Our target is YafQ from Lactobacillales, an mRNA interferase, which is a bacterial toxin that cuts messenger RNA. The site takes in its amino terminus and first strand, a helical stretch, and a neighboring hairpin.

Here is the target sequence: MKIEQTPSFKRDFKKLKKKHYDMNELKKAVETLVVQDSQRLMTKYKDHALKGQWKGYRELHIEGDWLLIYKINHEAIILTLVRTGSHDELL

We start from this antibody Fv: VH: EVQLVQSGAEVKKPGASVKVSCKASGYTFTDYNMHWVRQAPGQGLEWIGGIIIVFDIPVYRRKFQGRVTMTADTSTSTVYMELSSLRSEDTAVYYCARQGDYPRFDVWGQGTLVTVSS VL: DVQVTQSPSSLSASVGDRVTITCRSSQSVSYLQVKRLISWYLHKPGKAPQLLIYEHSRRASGVPDRFSGSGSGTDFTLTISSLQPEDFATYYCMQANFMNFTFGQGTKVEIK

Predicted structure:
């Protein structure tokens, strides 16, 4: 699995780090994705597909209202980290 | 050219730790994941774990969880694997391998022999 | 955990023979429906492993066309259409599922 980051995700990451978010929680969420721990993704992270303008993307809840929006390209086996931040800012 | 160069052979006693290095060159270090694979005498290849370098996230095979630590130093383009509480069964050649697209190990280090003997 | 079983564990063959090695995994699907990807490696004593086939059927750069891969789901095959002297080695399949990697136990191809 190749992992990529969008320019928007890189900006989101820097913004949250400057605000002193616990970036280890983002790392744990990404780790859970890459090991395919389906039970933890469905329960702790409430992972699900997005709809409408976000069709083809997925989101998980890191903690509180903190989201990670991502996409998987099944042909190239690429995990793309698209956005991260509060629900109201991203959606 | 793309190269992975590993540290030299090690001889250790049971209970000690070993740290093997893998220096990468010829490509953008953080664009690829790095993995460690070993082969004990008379045995097959065994995946130990890998590290997602851009995120500093190690992923270990369950068998090695608790005994292995993988780290990356982006300033030197070097990945390290440390294996603790060594046993005679840990005697093996240890390889680092770069993960290419379509999850393949496309570039390999030369291997590092670790011998654990009393 | 995914288990990957190769068959046979060893075989004896002559130059020019057609050789077939199989690789079977215990799992077929992931939660995110990521493809099960098989790659094949050649390994000789004293040398690093060499990638032969990835994405079950794609040859790596510089690999001769006598090497072919096939299969889907849980069952995969490496075929050497006409064995050459340099092909006597141990062959490994590897299954990848995100950051989880599992080698088969290996198949030693020996000269008859």
């Amino acid at each position: 699995m190749k992992i990529e980051q969008t320019p928007s995700f890189k900006r989101d990451f820097k913004k949250l780090k400057k605000k002193h978010y616990d970036m280890n929680e983002l790392k744990k969420a990404v780790e859970t994705l890459v090991v395919q721990d389906s039970q933890r993704l469905m329960t702790k992270y409430k992972d699900h597909a997005l709809k409408g303008q976000w069709k083809g993307y997925r989101e998980l809840h890191i903690e509180g209202d903190w989201l990670l929006i991502y996409k998987i390209n099944h042909e190239a086996i690429i995990l793309t980290l698209v956005r991260t931040g509060s629900h109201d800012e991203l959606l | 050219e793309v190269q992975l160069v590993q540290s030299g052979a090690e001889v250790k006693k049971p209970g000690a730790s070993v740290k093997v290095s893998c220096k990468a060159s010829g490509y953008t270090f953080t664009d690829y994941n790095m993995h460690w694979v070993r082969q004990a005498p008379g045995q097959g290849l065994e995946w130990i774990g890998g590290i997602i370098i851009v995120f500093d996230i190690p992923v270990y095979r369950r068998k090695f969880q608790g005994r292995v630590t993988m780290t990356a130093d982006t300033s030197t383009s070097t990945v390290y694997m440390e294996l603790s509480s060594l046993r005679s069964e840990d005697t093996a050649v240890y390889y680092c391998a770069r993960q290419g697209d379509y999850p393949r190990f496309d570039v390999w280090g030369q291997g590092t022999l670790v011998t654990v003997s009393s | 955990d995914v288990q990957v079983t190769q068959s046979p564990s060893s075989l004896s063959a002559s130059v020019g023979d057609r050789v077939t090695i199989t690789c079977r995994s215990s799992q077929s699907v992931s939660y995110l429906q990521v493809k099960r990807l098989i790659s094949w490696y050649l390994h000789k004593p004293g040398k690093a492993p060499q990638l032969l086939i990835y994405e079950h059927s794609r040859r790596a750069s510089g690999v001769p066309d006598r090497f072919s891969g096939s299969g889907s789901g849980t069952d995969f095959t490496l075929t050497i259409s006409s064995l050459q002297p340099e092909d006597f080695a141990t062959y490994y399949c590897m299954q990848a599922n995100f950051m989880n990697f599992t080698f088969g136990q290996g198949t030693k191809v020996e000269i008859k």

Antibody residues are marked HC for the heavy chain or LC for the light chain, and are numbered sequentially along each chain. All structures and binding effects here are model predictions, so experiments might show something different. Each variant is compared with its parent, the best design up to that point.

We begin with HC p.Phe55Tyr + LC p.Tyr31Ile. HC Phe55, in CDR-H2, rests on target Ile3, Gln5 and Leu81. LC Tyr31, in CDR-L1, lies against target Ser38, Leu41 and Met42 and hydrogen-bonds to Asp47. Where both mutations are made, predicted affinity falls steeply. The variant cannot be placed reliably on the target, so we have no contacts to explain this and cannot single out either mutation.

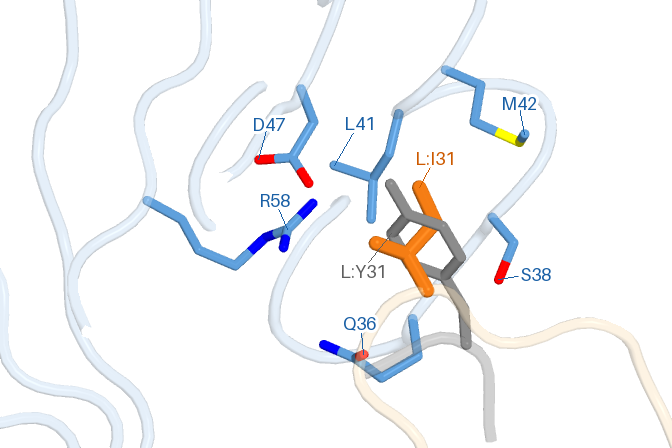
LC p.Tyr31Ile is shown with the old side chain gray, the new one orange, and target residues, including Ser38, Leu41, Met42 and Asp47, blue. Dashes in these pictures mark polar contacts in a single prediction; the discussion ignores those that don't recur across predictions.

Next, LC p.Ser30Asp changes a CDR-L1 serine that hydrogen-bonds to target Gln36. According to the structural model, binding is essentially unaffected. Aspartate keeps the bond and leans on Gln36, while HC Asn33 loses its bond to target Met1. Either small polar residue seems to serve, and we keep the parent.

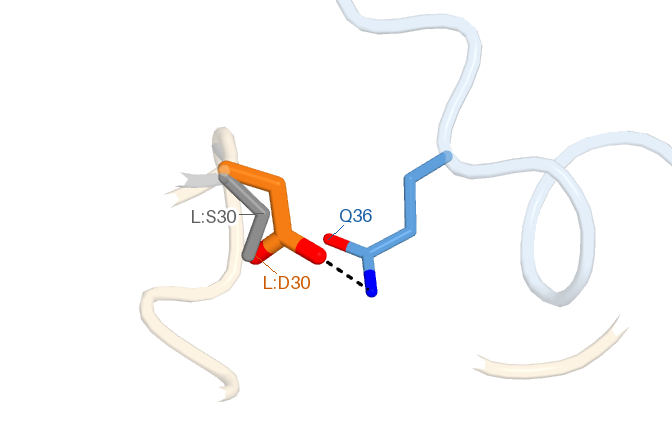
LC p.Ser30Asp is shown beside target Gln36.

HC p.Pro58Thr replaces a CDR-H2 proline that only grazes target Glu31. With this mutation, affinity is expected to stay put. Threonine finds no lasting contact, and neighboring HC Ile57 comes away from target Lys27 and Val30. The position is probably too peripheral to matter much, and proline stays.

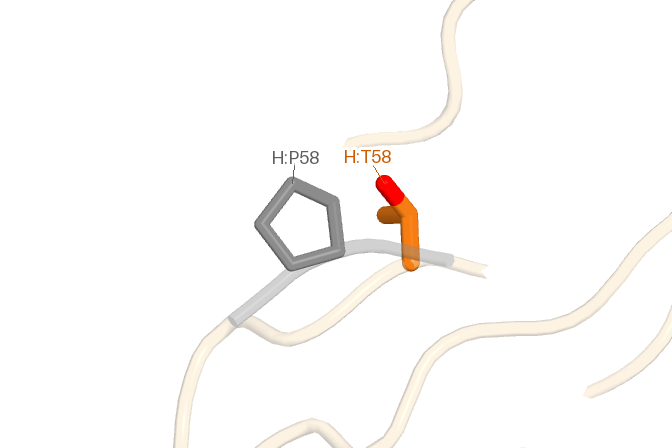
HC p.Pro58Thr is shown, with no target residue near enough to draw.

LC p.Tyr31His returns us to the tyrosine that spans target Ser38, Leu41, Met42 and Asp47. The computed effect on binding is neutral. Histidine retains only Ser38, but LC Leu32 takes over the contact with Leu41, which may compensate for the smaller ring. The parent stands.

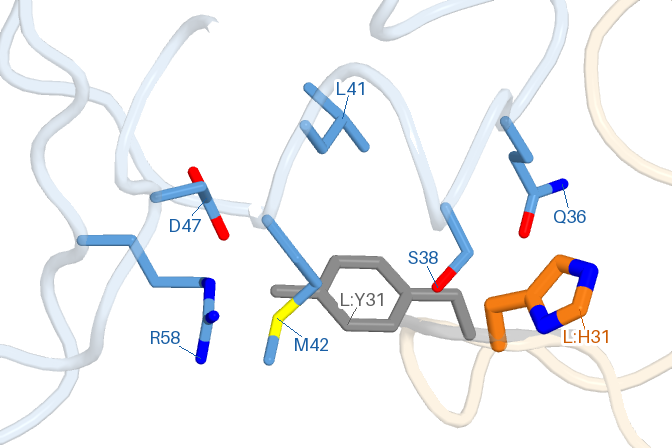
LC p.Tyr31His is shown with target Gln36, Ser38, Leu41, Met42, Asp47 and Arg58.

Moving to CDR-H3, HC p.Gln99Met replaces a glutamine that hydrogen-bonds to the backbone of target Met1. The calculation suggests unchanged binding. The new side chain merely brushes Met1, so the glutamine's bond apparently adds little. We do not carry this mutation forward.

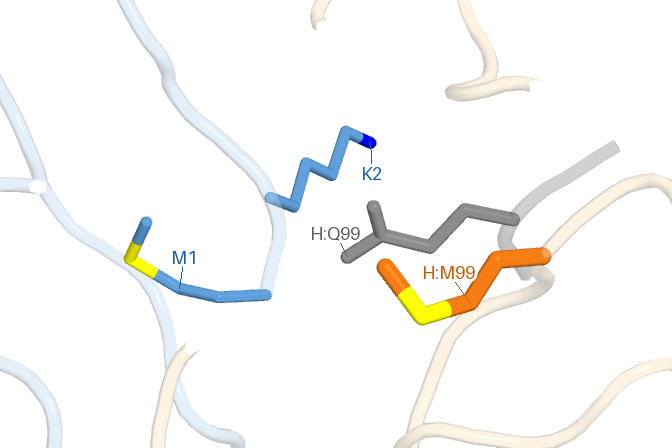
HC p.Gln99Met is shown near target Met1 and Lys2.

LC p.Gln33Asn shortens a CDR-L1 residue whose backbone hydrogen-bonds to target His74. In the modelled complex, this variant binds about as favorably as the parent, which we retain. Asparagine makes only a glancing contact with His74, suggesting that this particular bond is dispensable.

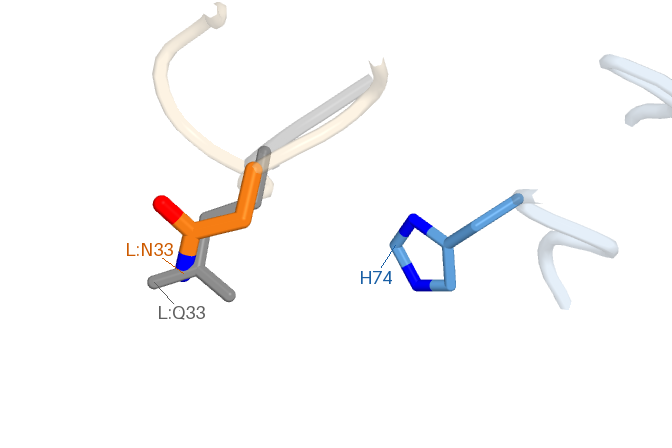
LC p.Gln33Asn is shown beside target His74.

HC p.Tyr102Asn removes a CDR-H3 ring that sits against target Ala76. Where this mutation is made, predicted affinity is preserved. Asparagine leaves Ala76 and scarcely reaches target Met1, while LC Asn97 and LC Phe98 pick up target Gln36 and Ile77, respectively. The ring may contribute little, or those gains may offset its loss. The parent is unchanged.

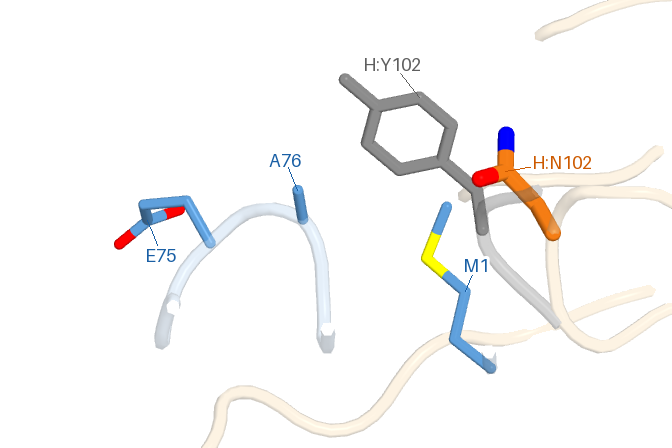
HC p.Tyr102Asn is shown with target Met1, Glu75 and Ala76.

HC p.Gln99Glu puts an acid in place of the amide that bonds to the backbone of target Met1. According to the structural model, binding increases greatly, and this variant becomes the parent. The bond persists, and the light chain adds contacts with target Met1, Gln36 and Ile77. Why would nearly the same shape do so much better? Met1 begins the modelled chain, so a likely reason is attraction between glutamate and the positively charged amino terminus, which neither glutamine nor methionine can match.

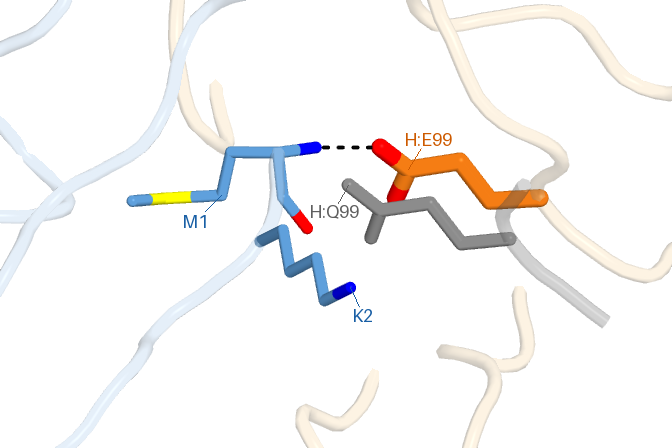
HC p.Gln99Glu is shown near target Met1 and Lys2.

Now take HC p.Ile52Trp, in CDR-H2, where isoleucine nestles against target Ile3 and Val34. With this mutation, affinity is expected to decrease sharply. No dependable binding geometry emerges, so we can only infer that the indole is too bulky for the space.

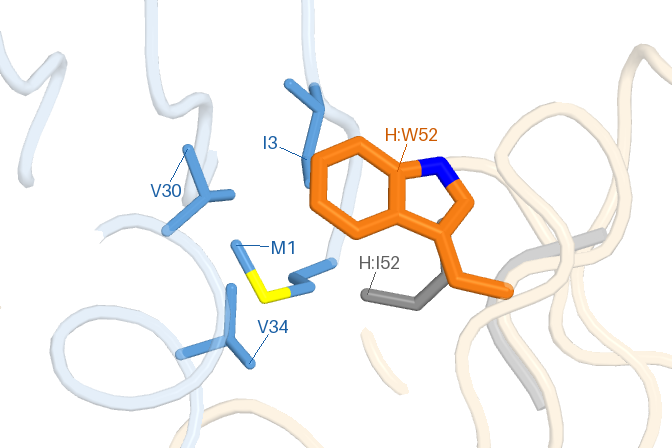
HC p.Ile52Trp is laid onto the parent's pose, with target Met1, Ile3, Val30 and Val34.

HC p.Ile52Lys puts a flexible, charged side chain in place of the same isoleucine beside target Ile3 and Val34. The predicted effect on binding is severely detrimental. Again the placement is too uncertain to read contacts from. A positive charge plausibly suits neither the hydrophobic patch nor the nearby amino terminus, and we keep the parent.

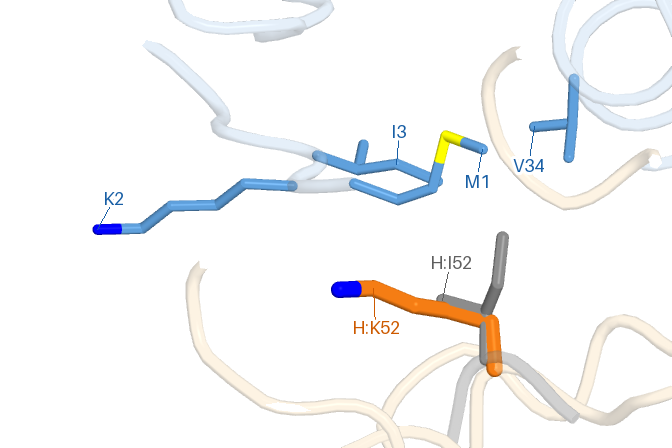
HC p.Ile52Lys is shown with target Met1, Lys2, Ile3 and Val34.

HC p.Phe55Tyr + HC p.Glu99Asp alters both the ring on target Ile3, Gln5 and Leu81 and the acid bonded to target Met1. The calculation suggests poorer binding, so neither is kept. Tyrosine gains a hydrogen bond to the Ile3 backbone but gives up Leu81, and aspartate hardly reaches Met1. The shorter acid may hold its charge too far away, and the hydroxyl may disturb the ring's fit, but we cannot separate their effects.

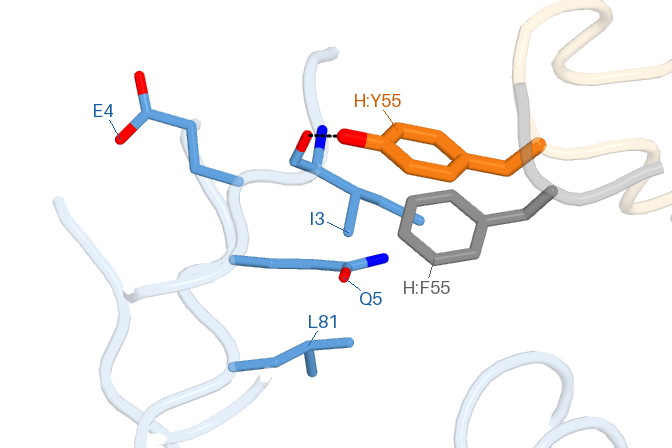
HC p.Phe55Tyr is shown with target Ile3, Glu4, Gln5 and Leu81.

Back in CDR-L1, LC p.Leu32Ser replaces a leucine that lies against target Gln36, Arg58 and Ile72 and bonds through its backbone to Gln36 and His74. In the modelled complex, this variant binds less favorably than the parent, and we set it aside. Serine holds no stable contact, LC Ser30 loses target Gln36, and LC Tyr31 loses target Leu41 and Met42. Hydrophobic bulk here probably seats this whole stretch of the loop.

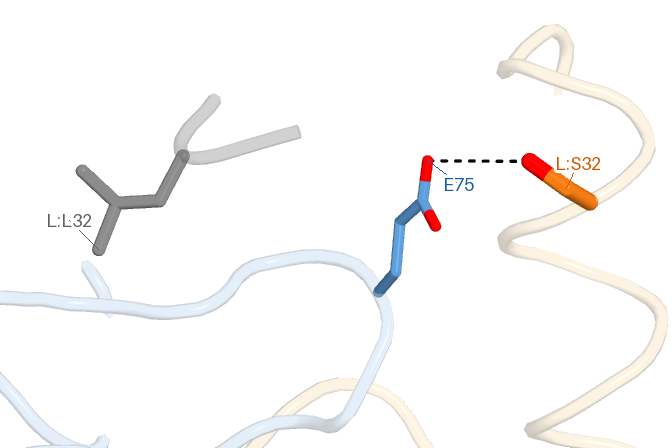
LC p.Leu32Ser is shown near target Glu75, with the parent laid onto the variant's pose.

HC p.Ile52Val + HC p.Pro103Ser trims the isoleucine on target Ile3 and Val34 and replaces a CDR-H3 proline on target Ile77. Where both are made, predicted affinity climbs, giving us a new parent. Valine keeps Ile3, and serine hydrogen-bonds to the backbone of target Met1. HC Asp101 gains a salt bridge to target Lys2 and LC Phe98 a backbone bond to Met1, although LC Leu32 loses its bond to target Gln36. A closer fit around the terminus is the likely reason, with the credit belonging to the pair.

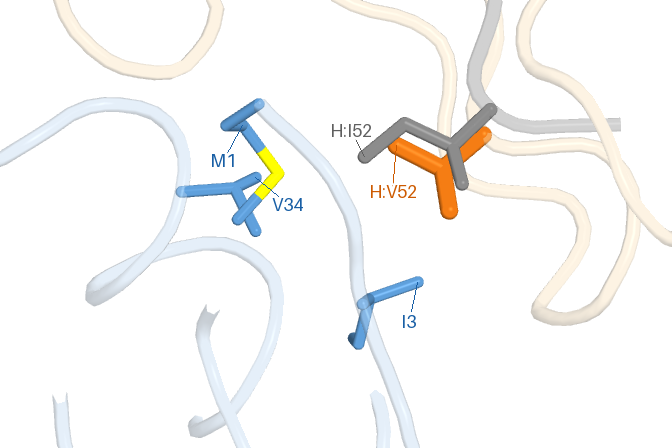
HC p.Ile52Val is shown with target Met1, Ile3 and Val34.

LC p.Leu32Phe changes the leucine that, in this parent, still touches target Gln36, Arg58 and Ile72. According to the structural model, binding increases, and we carry the mutation forward. The ring lies among target Leu33, Gln36, Tyr70 and Ile72, and the residue's backbone bonds to Gln36 and His74. A larger hydrophobic group seems to fill this hollow better, which also fits the result with serine.

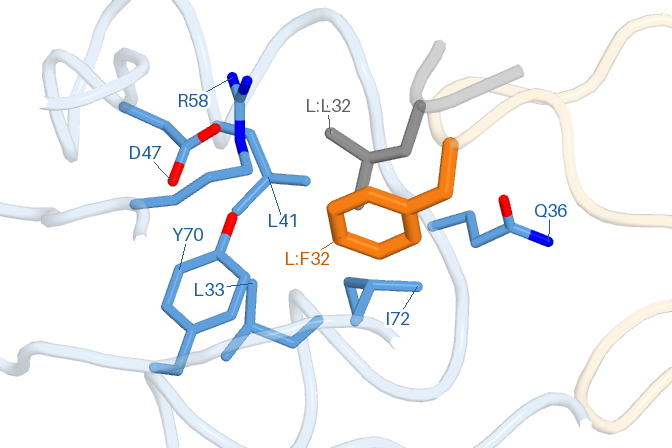
LC p.Leu32Phe is shown among target residues including Leu33, Gln36, Arg58, Tyr70 and Ile72.

HC p.Ser103Lys replaces the serine bonded to the backbone of target Met1. With this mutation, affinity is expected to drop a long way. Lysine rests on target Ile77 instead, and LC Lys35 loses contacts with target His74 and Glu75. Proline also lacked the Met1 bond, so lysine's length and its positive charge near the terminus probably add to the cost.

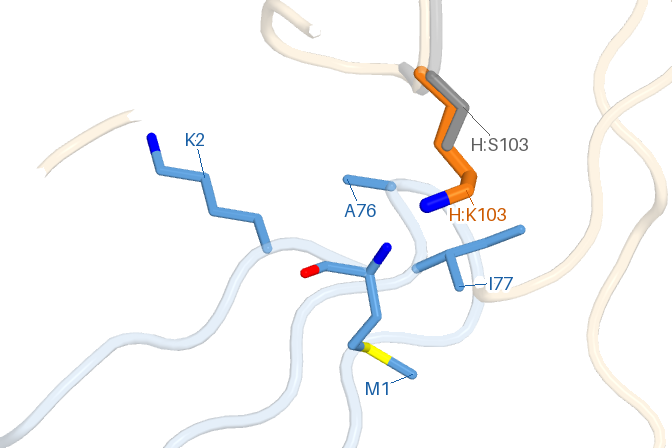
HC p.Ser103Lys is shown with target Met1, Lys2, Ala76 and Ile77.

The best design overall is therefore HC p.Ile52Val + HC p.Gln99Glu + HC p.Pro103Ser + LC p.Leu32Phe. It is predicted to bind far better than the start, and its interface is modelled with confidence.

Here is its sequence: VH: EVQLVQSGAEVKKPGASVKVSCKASGYTFTDYNMHWVRQAPGQGLEWIGGIVIVFDIPVYRRKFQGRVTMTADTSTSTVYMELSSLRSEDTAVYYCAREGDYSRFDVWGQGTLVTVSS VL: DVQVTQSPSSLSASVGDRVTITCRSSQSVSYFQVKRLISWYLHKPGKAPQLLIYEHSRRASGVPDRFSGSGSGTDFTLTISSLQPEDFATYYCMQANFMNFTFGQGTKVEIK

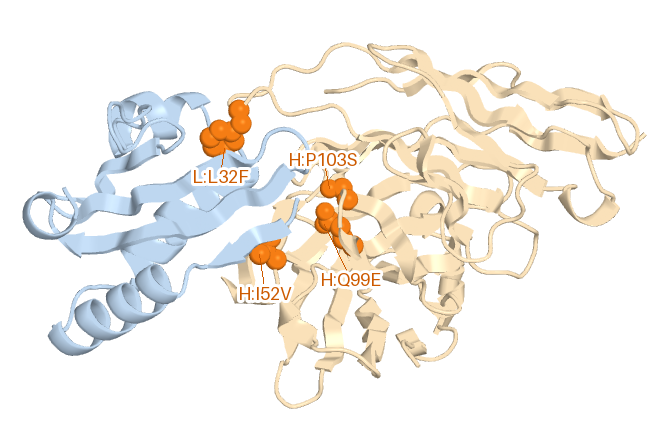
The whole final complex is shown with the target pale blue, the binder pale orange, and side chains that differ from the start as orange spheres.

So what does this target want? Around target Met1 and Lys2, the predictions favor acids and hydrogen bonds: above all glutamate at HC 99, supported by HC Asp101 and HC Asn33. That preference may depend on the real target beginning where this sequence does. They also favor a small polar serine at HC 103 together with a compact hydrophobic valine at HC 52.

Elsewhere, the predictions favor hydrophobic packing, especially phenylalanine at LC 32 against target Leu33, Tyr70 and Ile72. HC Phe55 covers target Ile3 and Leu81, LC Tyr31 lies on target Leu41 and Met42, and LC Phe98 bridges the terminus, helix and hairpin. LC 30, LC 33, HC 58 and HC 102 tolerate the replacements tried, and LC 31 accepts histidine.

The predictions disfavor tryptophan or lysine at HC 52, lysine at HC 103 and a small polar residue at LC 32, as well as tyrosine at HC 55 combined with either isoleucine at LC 31 or aspartate at HC 99.